The target is a DUF2283 domain-containing protein from Clostridia, and the sequence used may be just one domain of it. The binder is a nanobody, numbered sequentially along its chain.

Target sequence: MRLRYYDKHGAEIQVGMLLRHDDGAIERVLEGVNSNGDITLGFEASASEIYPLSEFNLREWEIAAE

Starting nanobody: QVQLQESGGGLVQAGGSLRLSCAASGRTPFIRAMGWFRQAPGTEREFVAAIRRYGGDTYYADSVKGRFTISIDKAKNTVYLQMNSLKPEDTAVYYCAALVLGPGDGDDLYWGQGTQVTVSS

Predicted structure:
Amino acid sequence: MRLRYYDKHGAEIQVGMLLRHDDGAIERVLEGVNSNGDITLGFEASASEIYPLSEFNLREWEIAAE
Amino acid sequence: QVQLQESGGGLVQAGGSLRLSCAASGRTPFIRAMGWFRQAPGTEREFVAAIRRYGGDTYYADSVKGRFTISIDKAKNTVYLQMNSLKPEDTAVYYCAALVLGPGDGDDLYWGQGTQVTVSS
Repeated sequence: MRLRYYDKHGAEIQVGMLLRHDDGAIERVLEGVNSNGDITLGFEASASEIYPLSEFNLREWEIAAE
Repeated sequence: QVQLQESGGGLVQAGGSLRLSCAASGRTPFIRAMGWFRQAPGTEREFVAAIRRYGGDTYYADSVKGRFTISIDKAKNTVYLQMNSLKPEDTAVYYCAALVLGPGDGDDLYWGQGTQVTVSS
């Protein structure tokens, strides 16, 4: 089963998108590996690292235009 | 990269009340939890209270349950500690702490500079 993530408006989040937080921060979504070895979506941390989306309240984030 | 600024400490008589505040700035959307620790002279720093930024779960040391209340204003990224029925043994430097999400696994803990609370009998 593949985990899917949705922004505050119910729009599906996909790799490569930018998300904007209610406070104005902007983060890019990448696919990466979490601490369990699972492939998942997360915000870009470095070239190969992510902050997994499961760690955030996505009701505070929306898909943003580039 | 989070900065924490405490306020609200001071001198109060036993049985009195104080309210501590801690404002966070910097990469605040990545804060997972905020809380308070305290350290009296000659002792180790001890946990007092914590609150998750999302969901609002609260946690208290046994020594403060029923007397202290932690709360958060997420819009201001500010955590509060309402301290009631204060006792001389509550005298300590109170430190704000923030648990900030790190990449992959593991979190980073950030500390404020501390604010003195002195409870006289």

The target's site spans strands, loops and helical turns. It mixes aromatic residues (Tyr51, Phe56, Trp61) with acidic ones (Asp23, Glu27, Glu55, Glu60), and the nanobody meets it mainly through its three CDR loops. All structures and outcomes here are predictions, with no laboratory measurement of affinity behind them. Each mutant is made from the incumbent, the best design so far, and is compared with it.

## Mutant 1: P29A and D105Q

Does predicted binding rise after P29A and D105Q? No, it falls, and the starting design remains the incumbent. The binder's Pro29, in CDR1, rests against the target's His21, Asp23 and Trp61, while Asp105, in CDR3, lies against target Ser35. The mutant yields no reliable pose, so its contacts cannot be read, and neither substitution can be blamed separately.

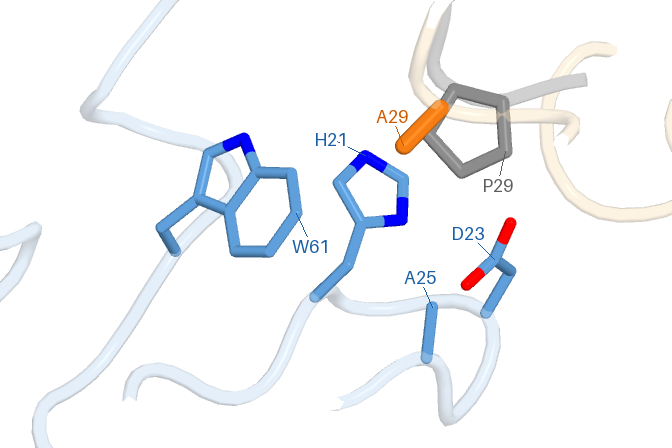
Close-up of P29A, with the old side chain gray, the new one orange and target His21, Asp23, Ala25 and Trp61 blue. Only one of the repeated predictions is pictured each time, with dashes for its possible hydrogen bonds; the text follows the consensus of the predictions, so the two can differ.

## Mutant 2: L101V and G106K

Can L101V with G106K be regarded as beneficial for engaging the target? Yes, the pair is predicted to help and is carried forward. In CDR3, valine keeps leucine's packing against target Tyr51, Glu55 and Phe56. Lys106, like the glycine before it, makes no steady contact, and binder Asp107 now sits near the like-charged target Glu55. These contacts do not explain the gain. A more compact side chain at 101 or added positive charge near an acidic surface might each contribute.

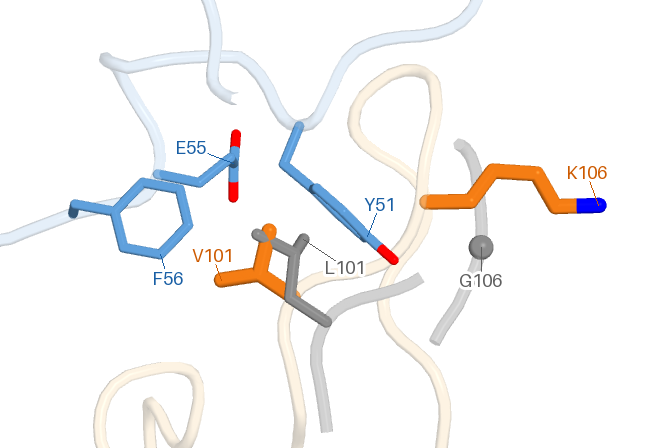
Close-up of L101V and G106K with target Tyr51, Glu55 and Phe56.

## Mutant 3: R52K

Would the R52K mutant be preferred over the incumbent? No; neither is predicted to bind better, so Arg52 stays. This CDR2 position makes no steady target contact with either side chain, and the charge is conserved. Binder Tyr54 stops packing against target Glu60, at no apparent cost.

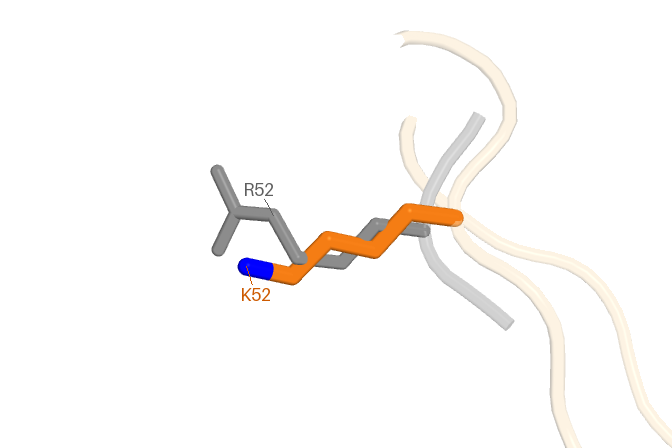
Close-up of R52K, with no target residue near enough to be drawn.

## Mutant 4: R32N

How does R32N fare against the target compared with the incumbent? It fares about equally in the prediction and is not adopted. Arg32, in CDR1, forms a salt bridge with target Glu55, which the shorter, neutral asparagine only grazes. Binder Tyr54 again loses its packing on target Glu60. The arginine's bridge seems to bring little net benefit, as often happens when charged groups must give up water to pair.

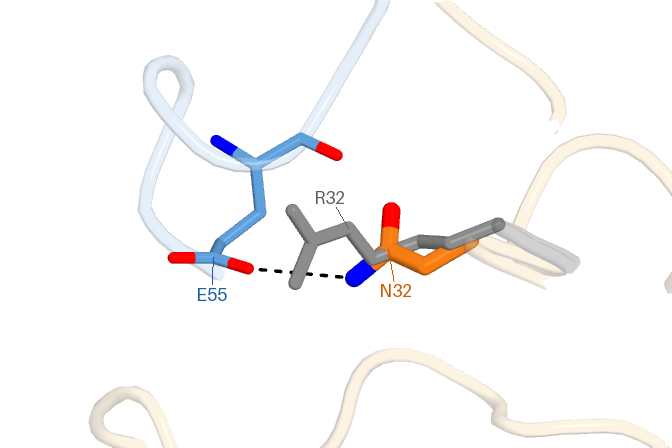
Close-up of R32N with target Glu55.

## Mutant 5: P29T and R32L

Do P29T and R32L disrupt association with the target? Yes, predicted association suffers, and the incumbent stands. Threonine at 29 keeps proline's contacts with target His21 and Trp61 but loses Asp23. Leucine at 32 gives up the salt bridge and hardly reaches target Glu55, and binder Arg27 no longer packs on target Tyr51. Since R32N lost that bridge harmlessly, suspicion falls on position 29, though leucine beside an acid could also be at fault.

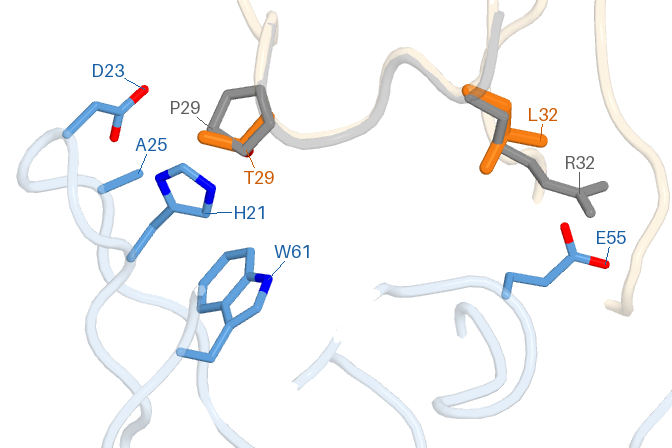
Close-up of P29T and R32L with target His21, Asp23, Glu55 and Trp61.

## Mutant 6: R32K

Would R32K strengthen the binder's grip? Yes, it strengthens predicted binding, and Lys32 joins the incumbent. Lysine keeps the salt bridge to target Glu55, while binder Tyr54 loses its packing on target Glu60. The contacts alone do not account for the improvement. Lysine's compact charged tip may pair with Glu55 more comfortably than arginine's broad guanidinium group.

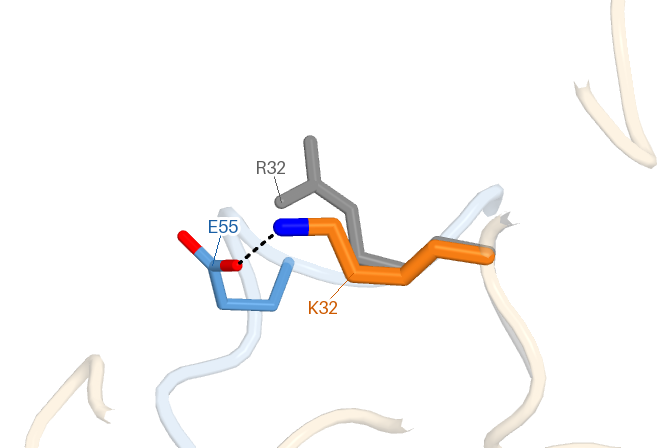
Close-up of R32K with target Glu55.

## Mutant 7: G102L

Does modelled binding rise after G102L? No, it falls, so Gly102 stays. This CDR3 glycine brushes target Tyr51 and Pro52, and leucine merely brushes Tyr51. The added bulk earns no real packing, and it may deny the loop a backbone shape that glycine adopts easily.

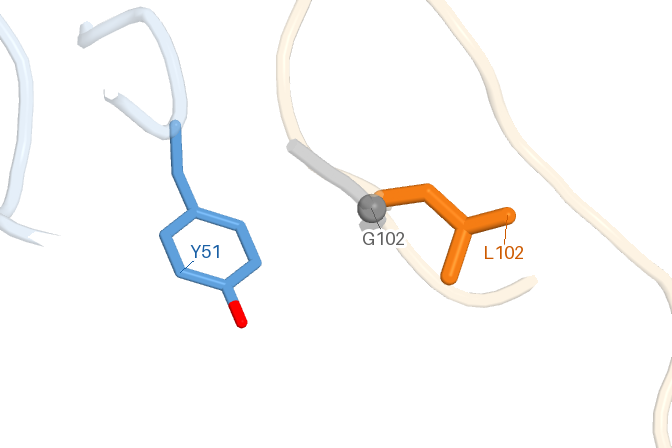
Close-up of G102L with target Tyr51.

## Mutant 8: T28I

Can T28I be regarded as beneficial? No, it is predicted to be detrimental and is dropped. In the incumbent, Thr28 of CDR1 makes only glancing contact with target Asp23, and isoleucine does the same, so the contacts do not explain the loss. Plausibly, a hydroxyl suits the neighbourhood of a carboxylate better than a hydrocarbon does.

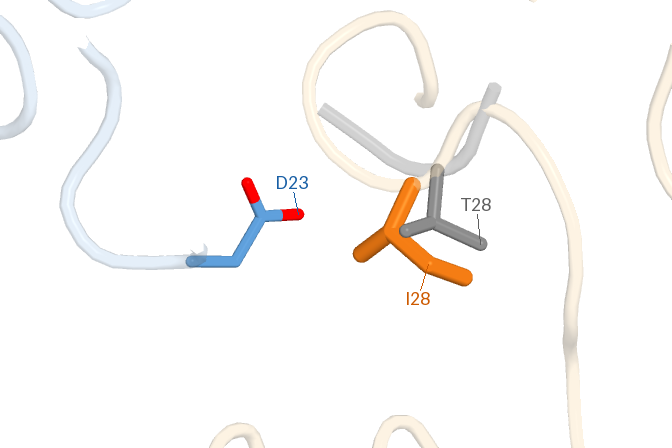
Close-up of T28I with target Asp23.

## Mutant 9: V101K

Would the V101K mutant be preferred for engaging the target? No, the incumbent is predicted to bind far better and is kept. Like valine, lysine packs against target Tyr51, Glu55 and Phe56, and it adds a backbone hydrogen bond with Tyr51 and a salt bridge to Glu55. However, binder Lys32 loses its own bridge to Glu55, and binder Arg27 leaves target Tyr51 for the backbone of Glu44. Binder Thr28 and Pro29 pick up contacts with target Asp23 and Ala25. A long, charged side chain in this partly aromatic spot seems to compete with Lys32 and unsettle CDR1.

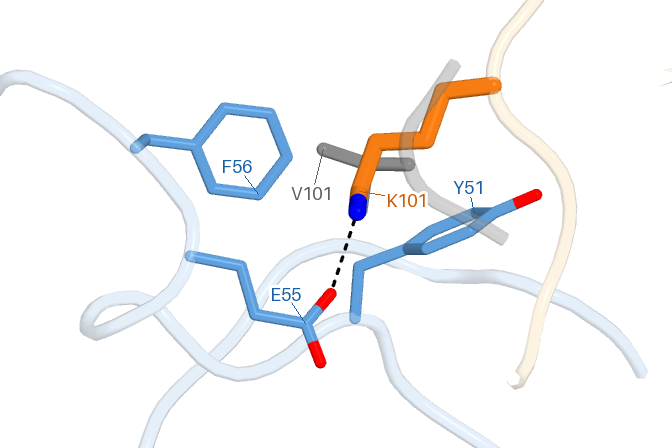
Close-up of V101K with target Tyr51, Glu55 and Phe56.

## Mutant 10: P103F

How does P103F fare beside the incumbent? It fares worse in the prediction, and Pro103 is retained. Both side chains at this CDR3 position lie against target Ala45, Glu49 and Tyr51, so the larger ring finds no new partner. The contacts leave the loss unexplained, but proline's rigidity may help hold the loop in shape.

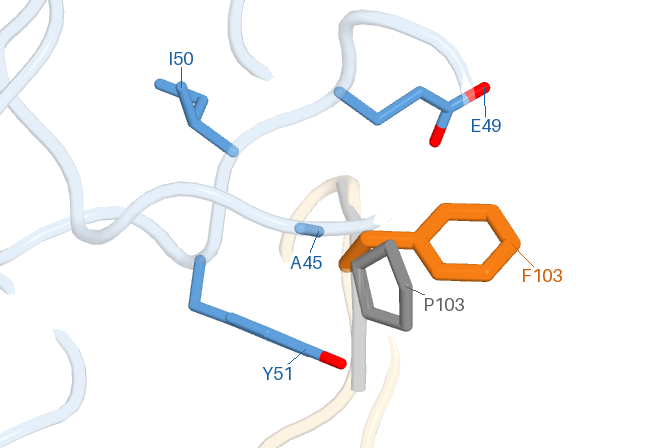
Close-up of P103F with target Ala45, Glu49, Ile50 and Tyr51.

## Mutant 11: P29N

Does P29N disrupt association with the target? Yes, it is predicted to, and the incumbent is unchanged. Asparagine keeps proline's contacts with target His21, Asp23 and Trp61 and even adds a hydrogen bond to Asp23. Here the loss can be traced to position 29 alone. Proline's fixed backbone and nonpolar ring are probably worth more against His21 and Trp61 than the extra bond.

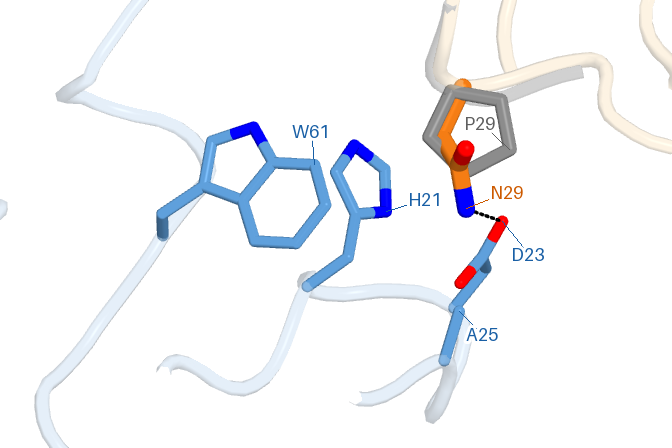
Close-up of P29N with target His21, Asp23, Ala25 and Trp61.

## Mutant 12: G102Y

Would G102Y tighten the binder's hold? No, it greatly weakens the predicted grip and is discarded. Glycine sits lightly against target Tyr51 and Pro52, whereas with tyrosine the binder cannot be placed with confidence. Together with G102L, this suggests that the loop has little tolerance for bulk here.

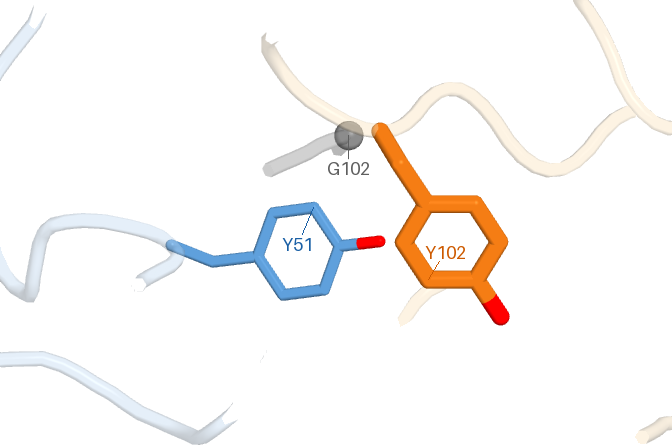
Close-up of G102Y with target Tyr51.

## Mutant 13: D105E

Does computed binding rise after D105E? No, it stays flat, so Asp105 remains. In the incumbent, this aspartate packs on target Ser35 and hydrogen bonds to it, including to its backbone, but lies near the like-charged target Glu55. Glutamate keeps the hydrogen bonds, packs on target Pro52 instead and is no longer close to Glu55. Moving the negative charge is evidently not enough to help.

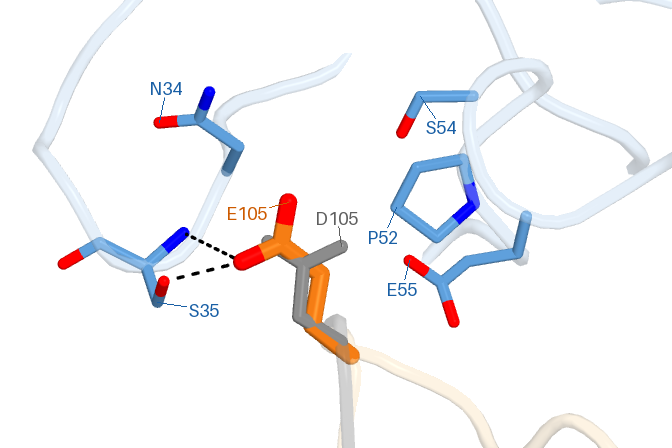
Close-up of D105E with target Asn34, Ser35, Pro52 and Glu55.

## Mutant 14: D105G

Can D105G be regarded as beneficial for engaging the target? Yes, it is predicted to be, and it is carried forward. Glycine gives up aspartate's bonds to target Ser35 and only skims target Ile50, Pro52 and Glu55. Its neighbours take over, as binder Gly104 hydrogen bonds to Ser35, including backbone to backbone, and binder Lys106 packs against it. Removing the side chain probably lets CDR3 settle against Ser35, and it also takes negative charge away from an acidic surface.

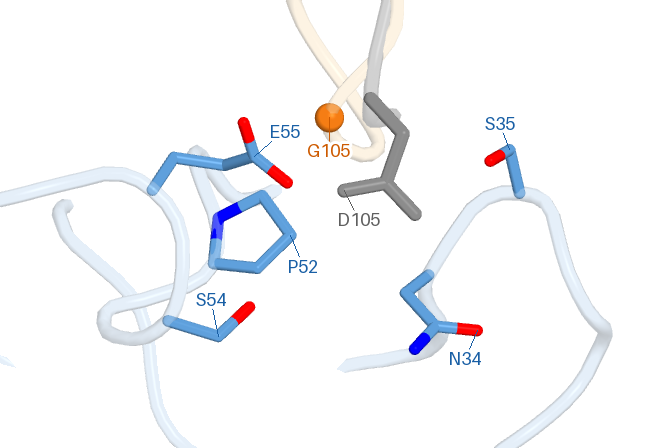
Close-up of D105G with target Asn34, Ser35, Pro52 and Glu55.

## Mutant 15: T28K

Would the T28K mutant be preferred over the incumbent? No, the incumbent is expected to bind far better, and it stays. Threonine scarcely meets target Asp23, whereas lysine forms a salt bridge with target Glu27 and a hydrogen bond to the backbone of Glu44. Meanwhile, binder Arg27 loses its packing on target Tyr51, and binder Phe30 its packing on target Trp61. The new polar contacts appear to pull CDR1 away from more valuable aromatic ones.

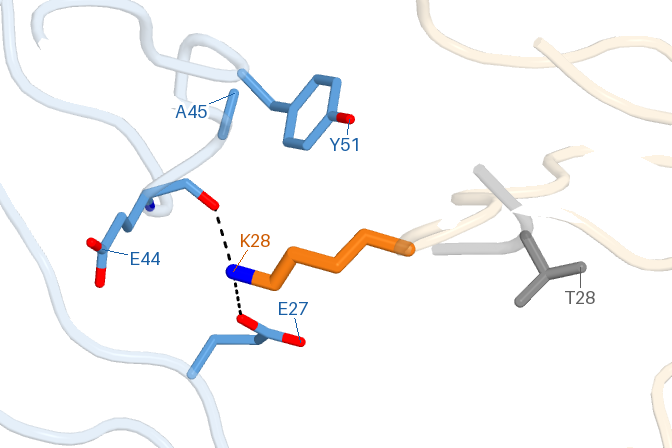
Close-up of T28K, with the old binder laid onto the new pose, beside target Glu27, Glu44, Ala45 and Tyr51.

## Mutant 16: R52K

How does R52K fare now that the incumbent carries Lys32 and Gly105? It again fares about equally in the prediction and is not taken up. Neither arginine nor lysine makes lasting contact with the target, which fits a position outside the working interface.

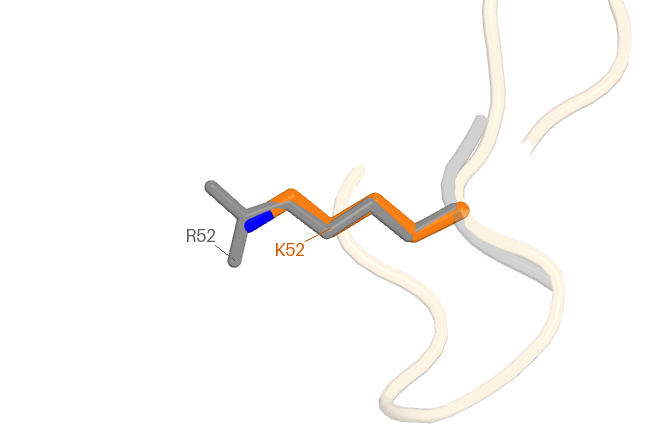
Close-up of R52K, with no target residue close enough to show.

## Mutant 17: P29T and F30L

Do P29T and F30L disrupt association? Yes, modelled association weakens, and both are left behind. Threonine at 29 again loses target Asp23. Phe30, in CDR1, packs against target Glu27, Phe43, Tyr51, Phe56 and Trp61, of which leucine reaches only Tyr51 and Phe56. Binder Arg27 trades its hydrogen bond to target Tyr51 for one to the Glu44 backbone, and binder Arg53 loses its salt bridge with target Glu60. Leucine probably underfills the aromatic patch, but the two substitutions cannot be separated.

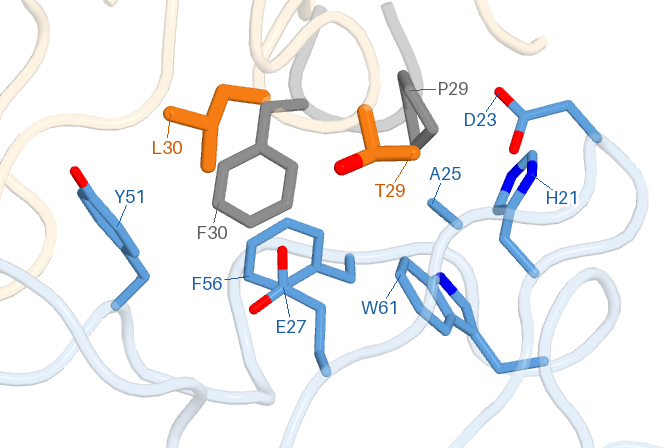
Close-up of P29T and F30L with target His21, Asp23, Glu27, Tyr51, Phe56 and Trp61.

## Mutant 18: V101Y

Would V101Y strengthen the grip on the target? No, predicted binding is far weaker, and Val101 stays. Valine nestles against target Tyr51, Glu55 and Phe56, but tyrosine gives no trustworthy pose. As with lysine, the likely problem is a side chain too large for the space.

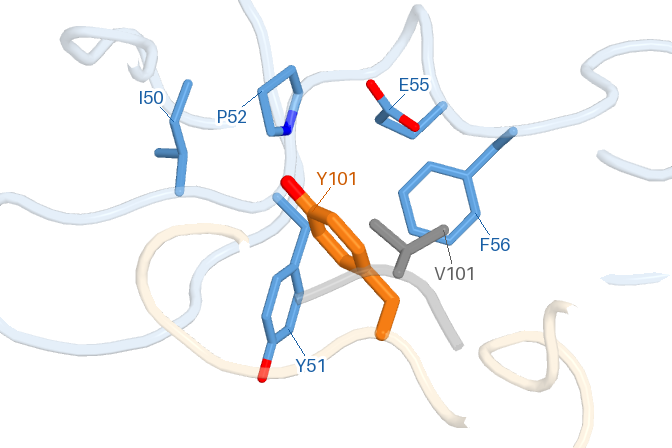
Close-up of V101Y with target Ile50, Tyr51, Pro52, Glu55 and Phe56.

## Mutant 19: V101L and G105S

Does predicted binding rise after V101L and G105S? No, it falls sharply, and the incumbent holds. Leucine keeps valine's partners, target Tyr51, Glu55 and Phe56. Serine turns glycine's light touch into a hydrogen bond with target Glu55, and binder Thr28 gains one with target Asp23. However, binder Gly104 loses its backbone pairing with target Ser35, and binder Phe30 comes away from target Phe43 and Trp61. Extra bulk at either position could be shifting the loops.

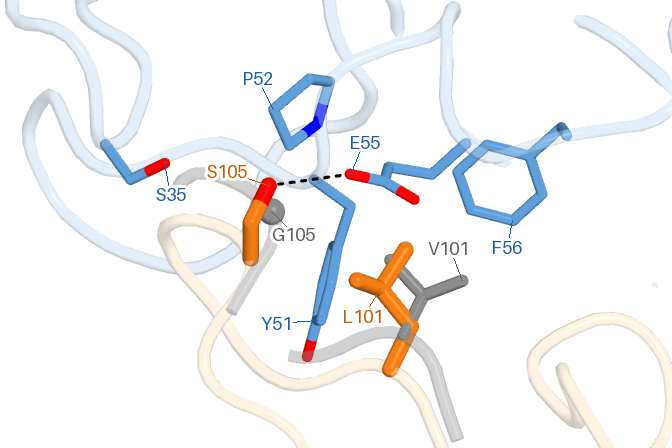
Close-up of V101L and G105S with target Ser35, Tyr51, Pro52, Glu55 and Phe56.

The best design overall is mutant 14, which carries R32K, L101V, D105G and G106K. It is predicted to bind far better than the starting nanobody, with moderate confidence in its modelled interface.

Final nanobody: QVQLQESGGGLVQAGGSLRLSCAASGRTPFIKAMGWFRQAPGTEREFVAAIRRYGGDTYYADSVKGRFTISIDKAKNTVYLQMNSLKPEDTAVYYCAALVVGPGGKDDLYWGQGTQVTVSS

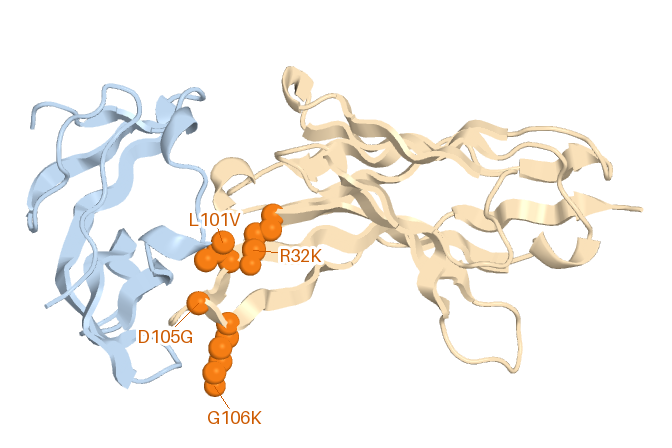
The whole final complex, with the target pale blue, the binder pale orange and the side chains that differ from the start as orange spheres.

What does this target want from a binder? The predictions favor close packing on its aromatic residues. In CDR1, that means a rigid proline at 29 against target His21 and Trp61, and probably an aromatic ring at 30 spanning target Phe43, Tyr51, Phe56 and Trp61. Position 28 does better with threonine than with isoleucine or lysine.

In CDR3, the predictions favor small side chains. Valine suits position 101 against target Tyr51 and Phe56, followed by glycine at 102 and proline at 103. Binder Gly104 pairs its backbone with target Ser35 and Ile50, apparently helped by glycine at 105.

Positive charges meet the surrounding acids: binder Arg27 with target Glu27, Lys32 with Glu55, and Arg53 with Glu60. Of these, only position 32 is varied, and lysine is favored there. Position 52 accepts either arginine or lysine.

The predictions argue against bulky side chains at 101 to 103, an acid at 105 and replacement of Pro29. They also warn against buying a new salt bridge or hydrogen bond at the price of aromatic packing.